Side-chain swaps in an antibody against a TonB C-terminal domain-containing protein

The starting design was an antibody Fv that lay across several strands and neighboring loops of a TonB C-terminal domain-containing protein from Xanthomonadaceae. All structures and binding changes here were computed, and none was measured in a laboratory.

Target sequence: MKAMSGRTAGDTGKSGKIRERAALLVALSLCLSAQAQSPARDEAALVRAYSRALHDAVHTHWQPPDGADVTGVCALVVRQLPGGDVLDVQPHPTCEYDEAGQASVVDAVFQASPLPYRGYETVFSRELRLMFQTE

Starting design: VH: QVQLVQSGAEVKKTGSSVKVSCKASGYTFTSYFIHWVRQAPGQALEWMGHFNPKSGSTKYNDKFKGRVTLTVDRSMSTAYMELSSLRSEDTAMYYCKTGPFAFDYWGQGTMVTVSS VL: DIVMTQSPDSLAVSLGERATINCKSSQSSQSSQYDYNSVTWYQQKPGQPPKLLIYWNDILESGVPDRFSGSGSGTDFTLTISSLQAEDVAVYYCQNDESKVLTFGQGTKVEIK

Here is the predicted structure of the unmutated complex.
Amino acid sequence: MKAMSGRTAGDTGKSGKIRERAALLVALSLCLSAQAQSPARDEAALVRAYSRALHDAVHTHWQPPDGADVTGVCALVVRQLPGGDVLDVQPHPTCEYDEAGQASVVDAVFQASPLPYRGYETVFSRELRLMFQTE
Amino acid sequence: QVQLVQSGAEVKKTGSSVKVSCKASGYTFTSYFIHWVRQAPGQALEWMGHFNPKSGSTKYNDKFKGRVTLTVDRSMSTAYMELSSLRSEDTAMYYCKTGPFAFDYWGQGTMVTVSS
Amino acid sequence: DIVMTQSPDSLAVSLGERATINCKSSQSSQSSQYDYNSVTWYQQKPGQPPKLLIYWNDILESGVPDRFSGSGSGTDFTLTISSLQAEDVAVYYCQNDESKVLTFGQGTKVEIK
């Protein structure tokens, strides 16, 4: 059971590189190539991390009830405050789930509130697009 | 790995029927809708309908005026599309697909040629 | 019924140049509070089924080169190929999804100039 369209490349292996870059930063005043990472590439990595954190937070609370039809994909539009408090959750008209299935994913988002925020401030969005699907 | 494998090409006469199969593998068959889409030679893609393999519910493009019947065999993980009262303008490549969004897989297509 | 209209019907672009394909929906799935549009872009080469490039307006499918991008809202949507490559010669389709009714544009043929 998947929440959000964040593709499966949950790649956190860069933490060791950050420590190496910090040590390399003492040397980096000597070499222009030590600035190999662009701001756009760092932001893309952070967007992927934010997406995965959102997916994990919401998926933990998703409990489809017996008898609900959760066939297919259900897209949600979520509005939140800075800090991650969920204000509103609306199933997208393309949502394939039946009424009980839609209620279950909406509830999962509210139960996960406040959504991940700390460490993601620069890629935070007041409006999120989440997709739920069977794993 | 997800695969949708369709039955082979068909040559049919006007007024007859055709039934195209679509065997799914690599995922839980009842977890996703199956859509049927056709494409006449040199023409755009045209949606024919969908089937929910869990509930059995269907929806059809009204342009086919009830000539399309969608069914599944859950035990074989196979979807079927039957088109009746064939006309020459039904000559097309017929596709099954899952989707939309990220779970978007297509069968290889089944060419149906309708001649008088 | 929603109609998806692409422009141009065909497009010739030099290698390495930008290609822009437009898609217009006859109706918007946008309310005063929410934009519910869900446009998908496909690439189709001769003898092959369509291949997913972009879904939900601007989300790039895994494994698709980042020279492809989607944009748009309301009724007007765009597929952009920032630097055309030889392997990008194909027909491109936009698709709208409303309650699992799929509506395709008529297609745009992209060729090398």

H: and L: mark the heavy and light chains, target residues have no prefix, and numbering is sequential along each chain. H:Y32 lay against G72, V73 and Q133, H:F33 against T71 and E96, and H:F101 over V73, A75, T94 and M131. L:Y34 covered V77, R79 and Q90 and hydrogen-bonded to D88, while L:Y36 met H92 and P93. L:W56 rested on A75, H92, R129 and M131, and L:D58 formed a salt bridge with R129.

The first variant combined H:F33V, L:Y34W, L:N57K and L:I59F, and predicted affinity fell sharply. No reliable pose emerged, so only the old contacts offered clues. Valine removed the ring beside T71 and E96, and tryptophan lacked the hydroxyl that probably reached D88. L:I59 had touched R129, whereas L:N57 had no stable partner.

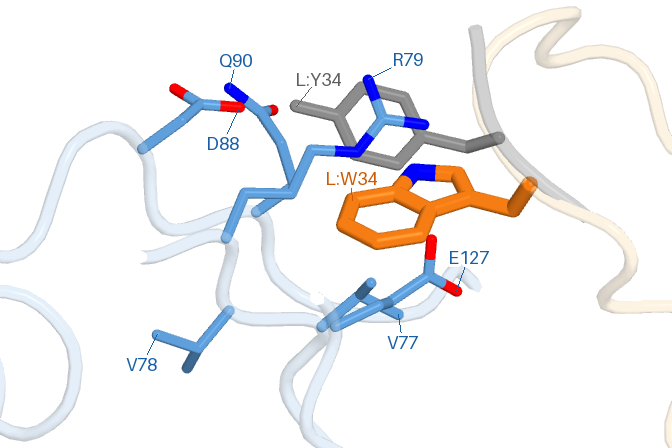
L:Y34W on the earlier pose near V77, R79, D88 and Q90, with the old side chain gray, the new one orange and target residues blue. Only one of the repeated predictions is pictured each time, with dashes for its possible hydrogen bonds; the description keeps to bonds found in a majority of the models.

L:Y36H, L:S38Q, L:Y55E and L:D58Y together were predicted to be strongly deleterious. The binder could not be placed with confidence. Plausible costs included losing the salt bridge to R129 and putting a charge where L:Y55 had covered the nonpolar M131. The ring beside H92 and P93 also became more polar.

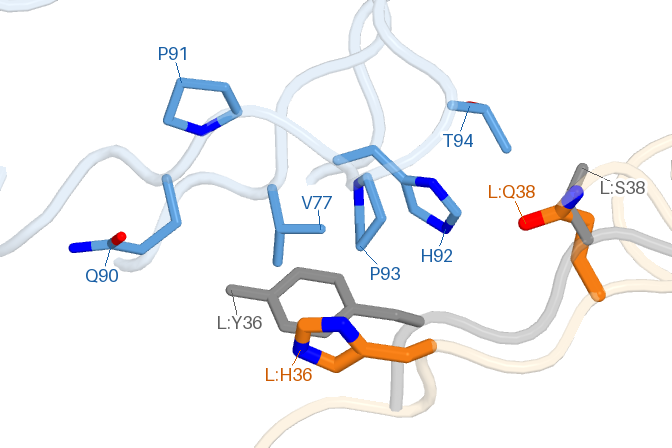
L:Y36H and L:S38Q on the earlier pose, near H92, P93 and T94.

With H:Y32L, H:P53K and L:W56Q, predicted affinity was far lower, and the pose was uncertain. Glutamine could hardly replace the broad indole spanning A75, H92, R129 and M131, and leucine removed the ring beside G72 and V73. H:P53 had only grazed T71.

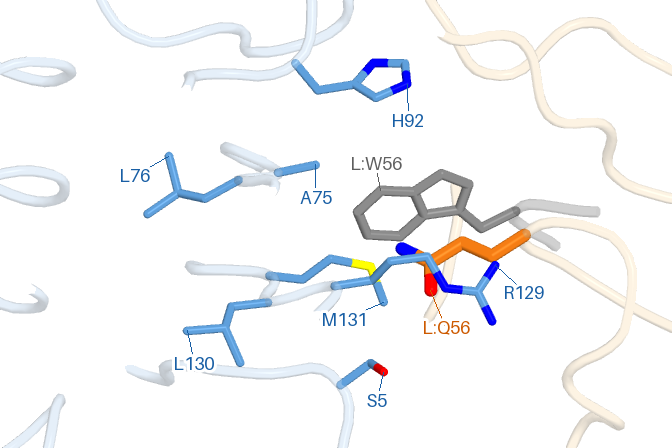
L:W56Q on the earlier pose, near A75, H92, R129 and M131.

The set H:T30V, H:F101A, L:Y34K and L:N37H brought a large fall in predicted affinity. Without a dependable pose, the likely causes were alanine uncovering V73, A75 and M131, and lysine bringing positive charge near R79. H:T30 had bonded to T71 through backbone, and L:N37 had scarcely met H92.

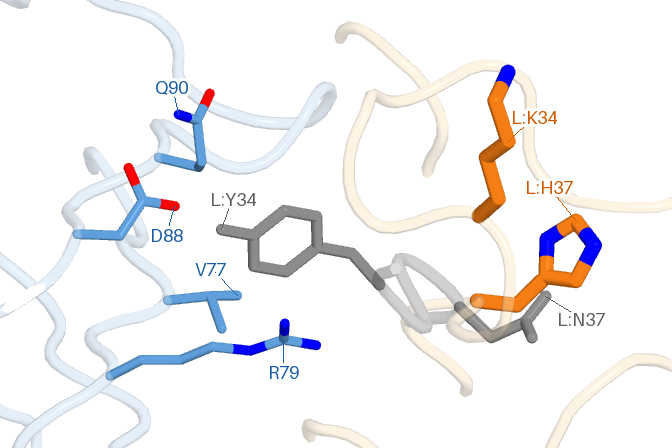
L:Y34K and L:N37H on the earlier pose, near V77, R79, D88 and Q90.

Pairing H:T30S with H:Y32I was predicted to be highly deleterious. No trustworthy complex was obtained. Serine is a mild substitute for threonine, so suspicion fell on isoleucine, a branched side chain replacing a flat one that had lain on G72 and bonded to the T134 backbone.

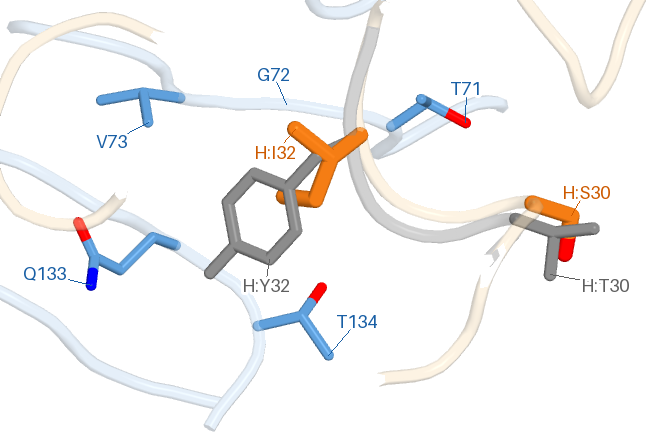
H:Y32I and H:T30S on the earlier pose, near T71, G72, V73 and T134.

After H:F101L, L:Y34F and L:D58E, predicted affinity dropped steeply and the pose was unresolved. All three swaps were conservative, yet leucine offered less surface to V73 and M131, phenylalanine had no hydroxyl for D88, and glutamate lengthened the arm reaching R129. Their effects could not be separated.

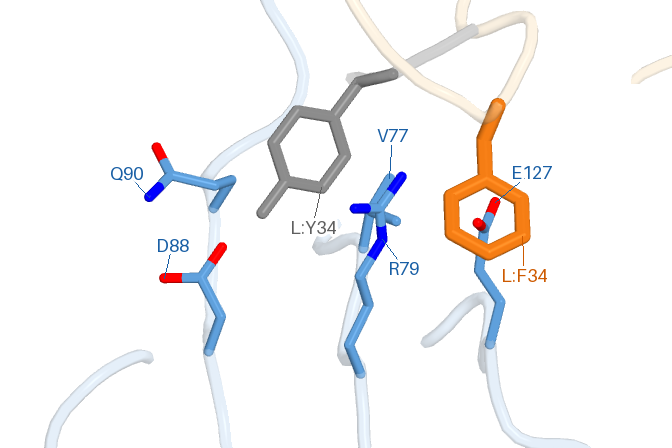
L:Y34F on the earlier pose, near V77, R79 and D88.

For H:K54R, H:F101G and L:Y36H, predicted affinity was much lower, with no clear placement. Glycine removed the whole side chain from the V73, A75 and M131 patch, and histidine may have suited P93 poorly. H:K54 had only brushed A68, D69 and T71.

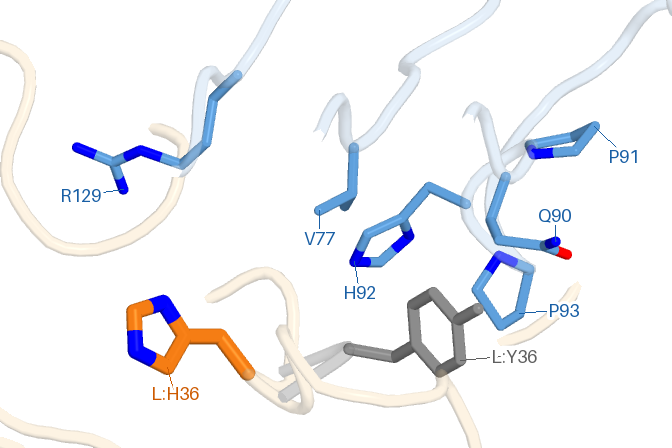
L:Y36H on the earlier pose, near Q90, H92 and P93.

H:F33Y, H:F101Y and L:E61D were predicted to be beneficial, and this variant became the running best. Both rings kept their partners, and H:Y101 added a hydrogen bond to T94. The pose shifted, bringing H:P100 against E96 and breaking the H:T30 bond to T71. Position L:61 had no stable contact before or after. Adding a polar tip while preserving the ring plausibly helped, though no swap was tested alone.

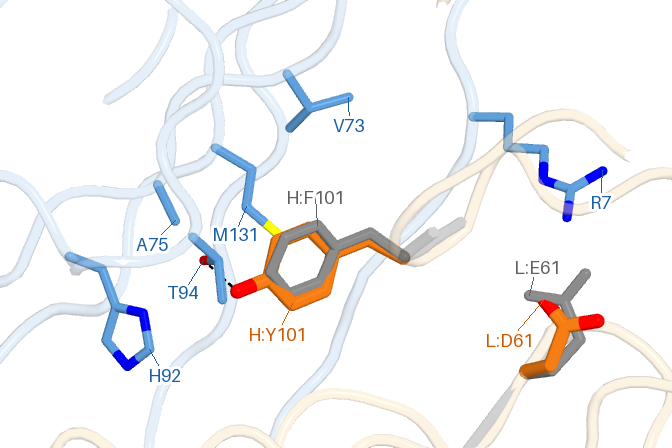
H:F101Y and L:E61D, with the old binder on the new pose, near V73, A75, T94 and M131.

Predicted affinity fell with L:D35G, L:Y36N and L:D61E. L:N36 kept the backbone hydrogen bond to H92 but no longer covered P93, suggesting that nonpolar bulk mattered there. L:G35 made only glancing contact and L:E61 nothing steady. As the pose moved, H:Y101 left A75, H:P100 left V73, and H:S31 lost a bond to T134.

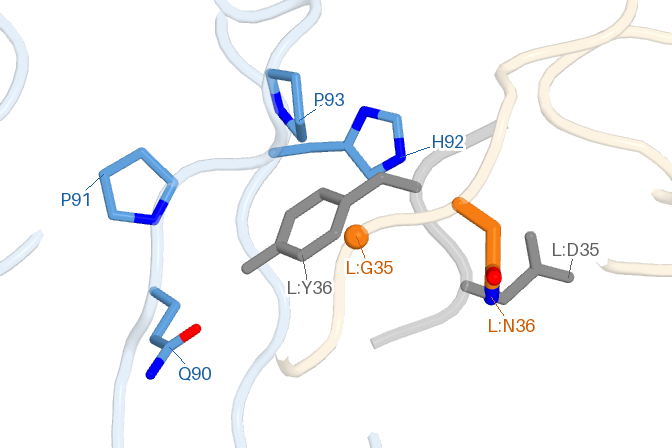
L:Y36N and L:D35G near Q90, H92 and P93.

A variant carrying H:N52V, L:Y34W and L:N37F had far lower predicted affinity and no credible pose. Valine could not reproduce the H:N52 hydrogen bond to D69. Tryptophan displaced a tyrosine that now bonded to both R79 and D88, and phenylalanine added bulk near H92.

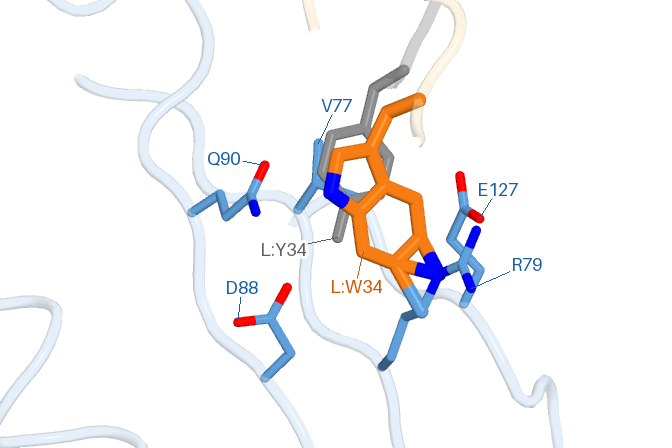
L:Y34W near V77, R79, D88 and Q90.

With L:Y36L and L:D97N, predicted affinity rose, and both swaps joined the running best. Leucine kept the backbone bond to H92 and packed against Q90 and H92 as well as P93, so an aromatic ring was apparently unnecessary here. L:N97 stayed on T94 while removing a negative charge close to E96, which probably eased repulsion. H:Y101 lost its packing on T94 but kept the hydrogen bond.

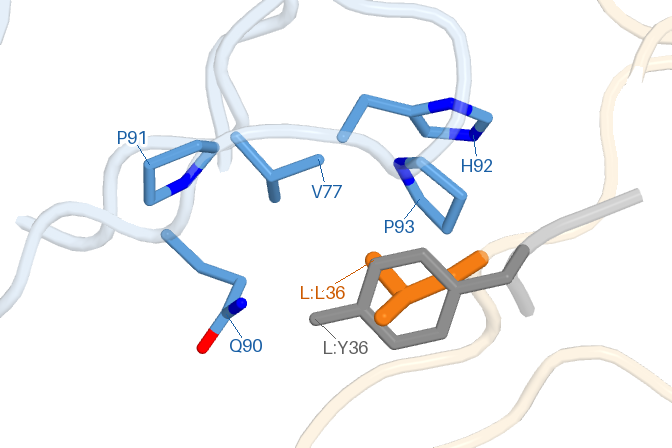
L:Y36L near Q90, H92 and P93.

H:Y101N with L:N37D was predicted to be deleterious. H:N101 reached only V73, giving up A75, M131 and the T94 bond, so polarity seemed a poor substitute for the ring. L:D37 lost a backbone bond to H92. Although L:W56 gained a bond to H92, H:P100 came away from V73 and E96, and L:I59 from A27.

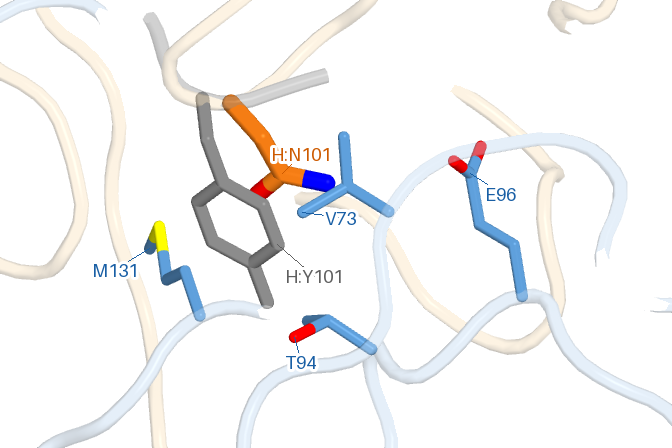
H:Y101N, with the old binder on the new pose, near V73, T94 and M131.

Combining H:K54R, H:Y101G and L:L36S lowered predicted affinity greatly. In a shifted pose, H:R54 exchanged a salt bridge with E20 for one with D69 and bonded to T71. However, neither H:G101 nor L:S36 held any steady contact, and H:P100 and L:I59 lost packing too. The new polar bonds apparently could not offset two emptied patches.

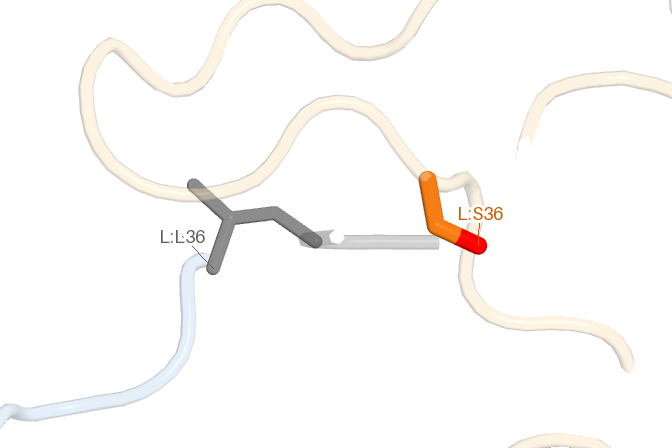
L:L36S, with the old binder on the new pose and no target residue close enough to draw.

H:S31F, H:Y33I and H:Y101G were predicted to be severely deleterious, leaving no reliable pose. The variant lost the ring on T71 and E96 and the ring on V73, A75 and M131. Phenylalanine may also have crowded the backbone pairing of H:S31 with G72.

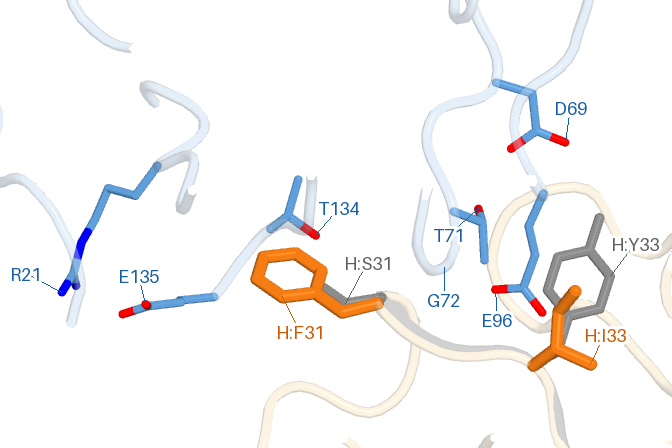
H:S31F and H:Y33I on the earlier pose, near T71, G72 and E96.

Predicted affinity was higher with H:A102G, L:E98Q, L:S99T and L:L102Y, which were all carried into the running best. Their own contacts explained little: H:G102 had none, and the other three only skimmed the loop from H92 to E96. Elsewhere, H:T30 regained its T71 bond, H:Y33 bonded to the E96 backbone, and L:L36 reached V77. Contacts from H:N52 to T71, H:P100 to V73 and L:K100 to E96 were reduced or lost. The benefit may have come indirectly, through loop seating or reduced negative charge.

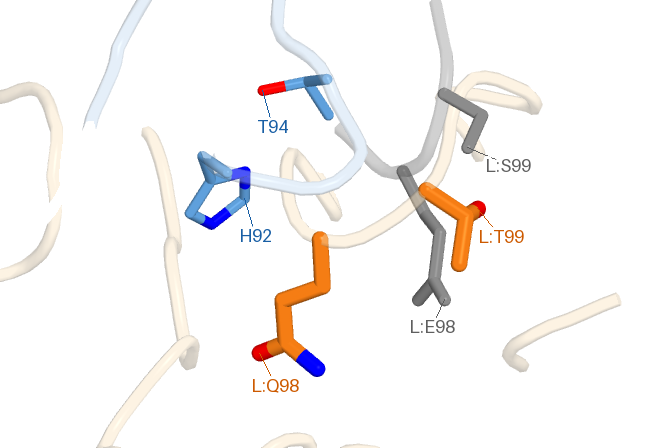
L:E98Q and L:S99T, with the old binder on the new pose, near H92 and T94.

H:Y32H and H:N52G together were predicted to be neutral, and neither was kept. Histidine gave up the tyrosine's packing and its bonds to Q133 and T134, while glycine let go of D69 and T71. H:Y33 also lost its E96 bond. H:S55 picked up D69, perhaps compensating in part, but the contacts did not fully explain this tolerance.

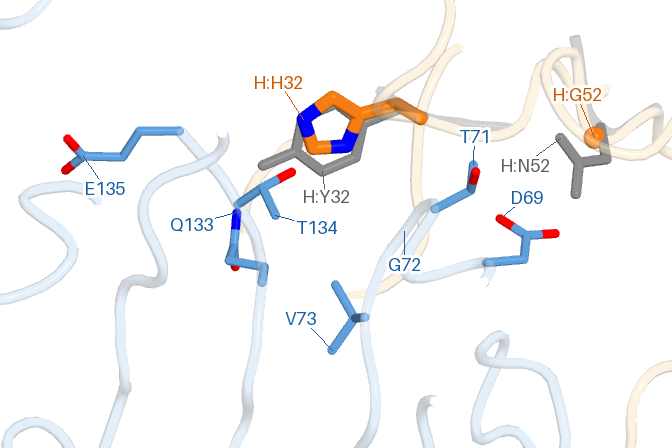
H:Y32H and H:N52G near D69, T71, G72, Q133 and T134.

The best design overall carried H:F33Y, H:F101Y, H:A102G, L:Y36L, L:E61D, L:D97N, L:E98Q, L:S99T and L:L102Y. Its interface was modelled with confidence, and its predicted affinity was far higher than at the start.

Final design: VH: QVQLVQSGAEVKKTGSSVKVSCKASGYTFTSYYIHWVRQAPGQALEWMGHFNPKSGSTKYNDKFKGRVTLTVDRSMSTAYMELSSLRSEDTAMYYCKTGPYGFDYWGQGTMVTVSS VL: DIVMTQSPDSLAVSLGERATINCKSSQSSQSSQYDLNSVTWYQQKPGQPPKLLIYWNDILDSGVPDRFSGSGSGTDFTLTISSLQAEDVAVYYCQNNQTKVYTFGQGTKVEIK

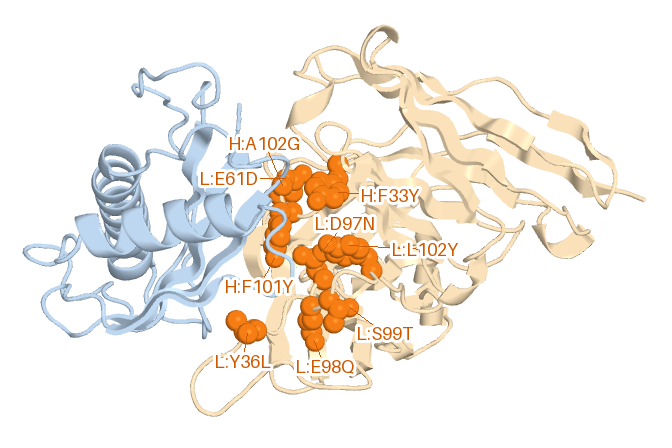
The final complex, with the target pale blue, the binder pale orange and the changed side chains as orange spheres.

For this target, the predictions favored an aromatic ring at H:101 over V73, A75 and M131, with tyrosine able to bond to T94. They also favored leucine at L:36 against the Q90 to P93 stretch, tyrosine at H:33 beside T71 and E96, and neutral amides at L:97 and L:98 near the T94 loop. They supported keeping L:Y34 at R79 and D88, L:Y55 and L:W56 on M131, and L:D58 paired with R129. H:32 tolerated histidine alongside H:N52G, whereas both variants with an aliphatic residue there fared badly.

The predictions argued against small or nonaromatic residues at H:101, small polar residues or histidine at L:36, and replacing L:Y34 even with another aromatic. Because every variant carried several swaps, these preferences remain inferences from combinations.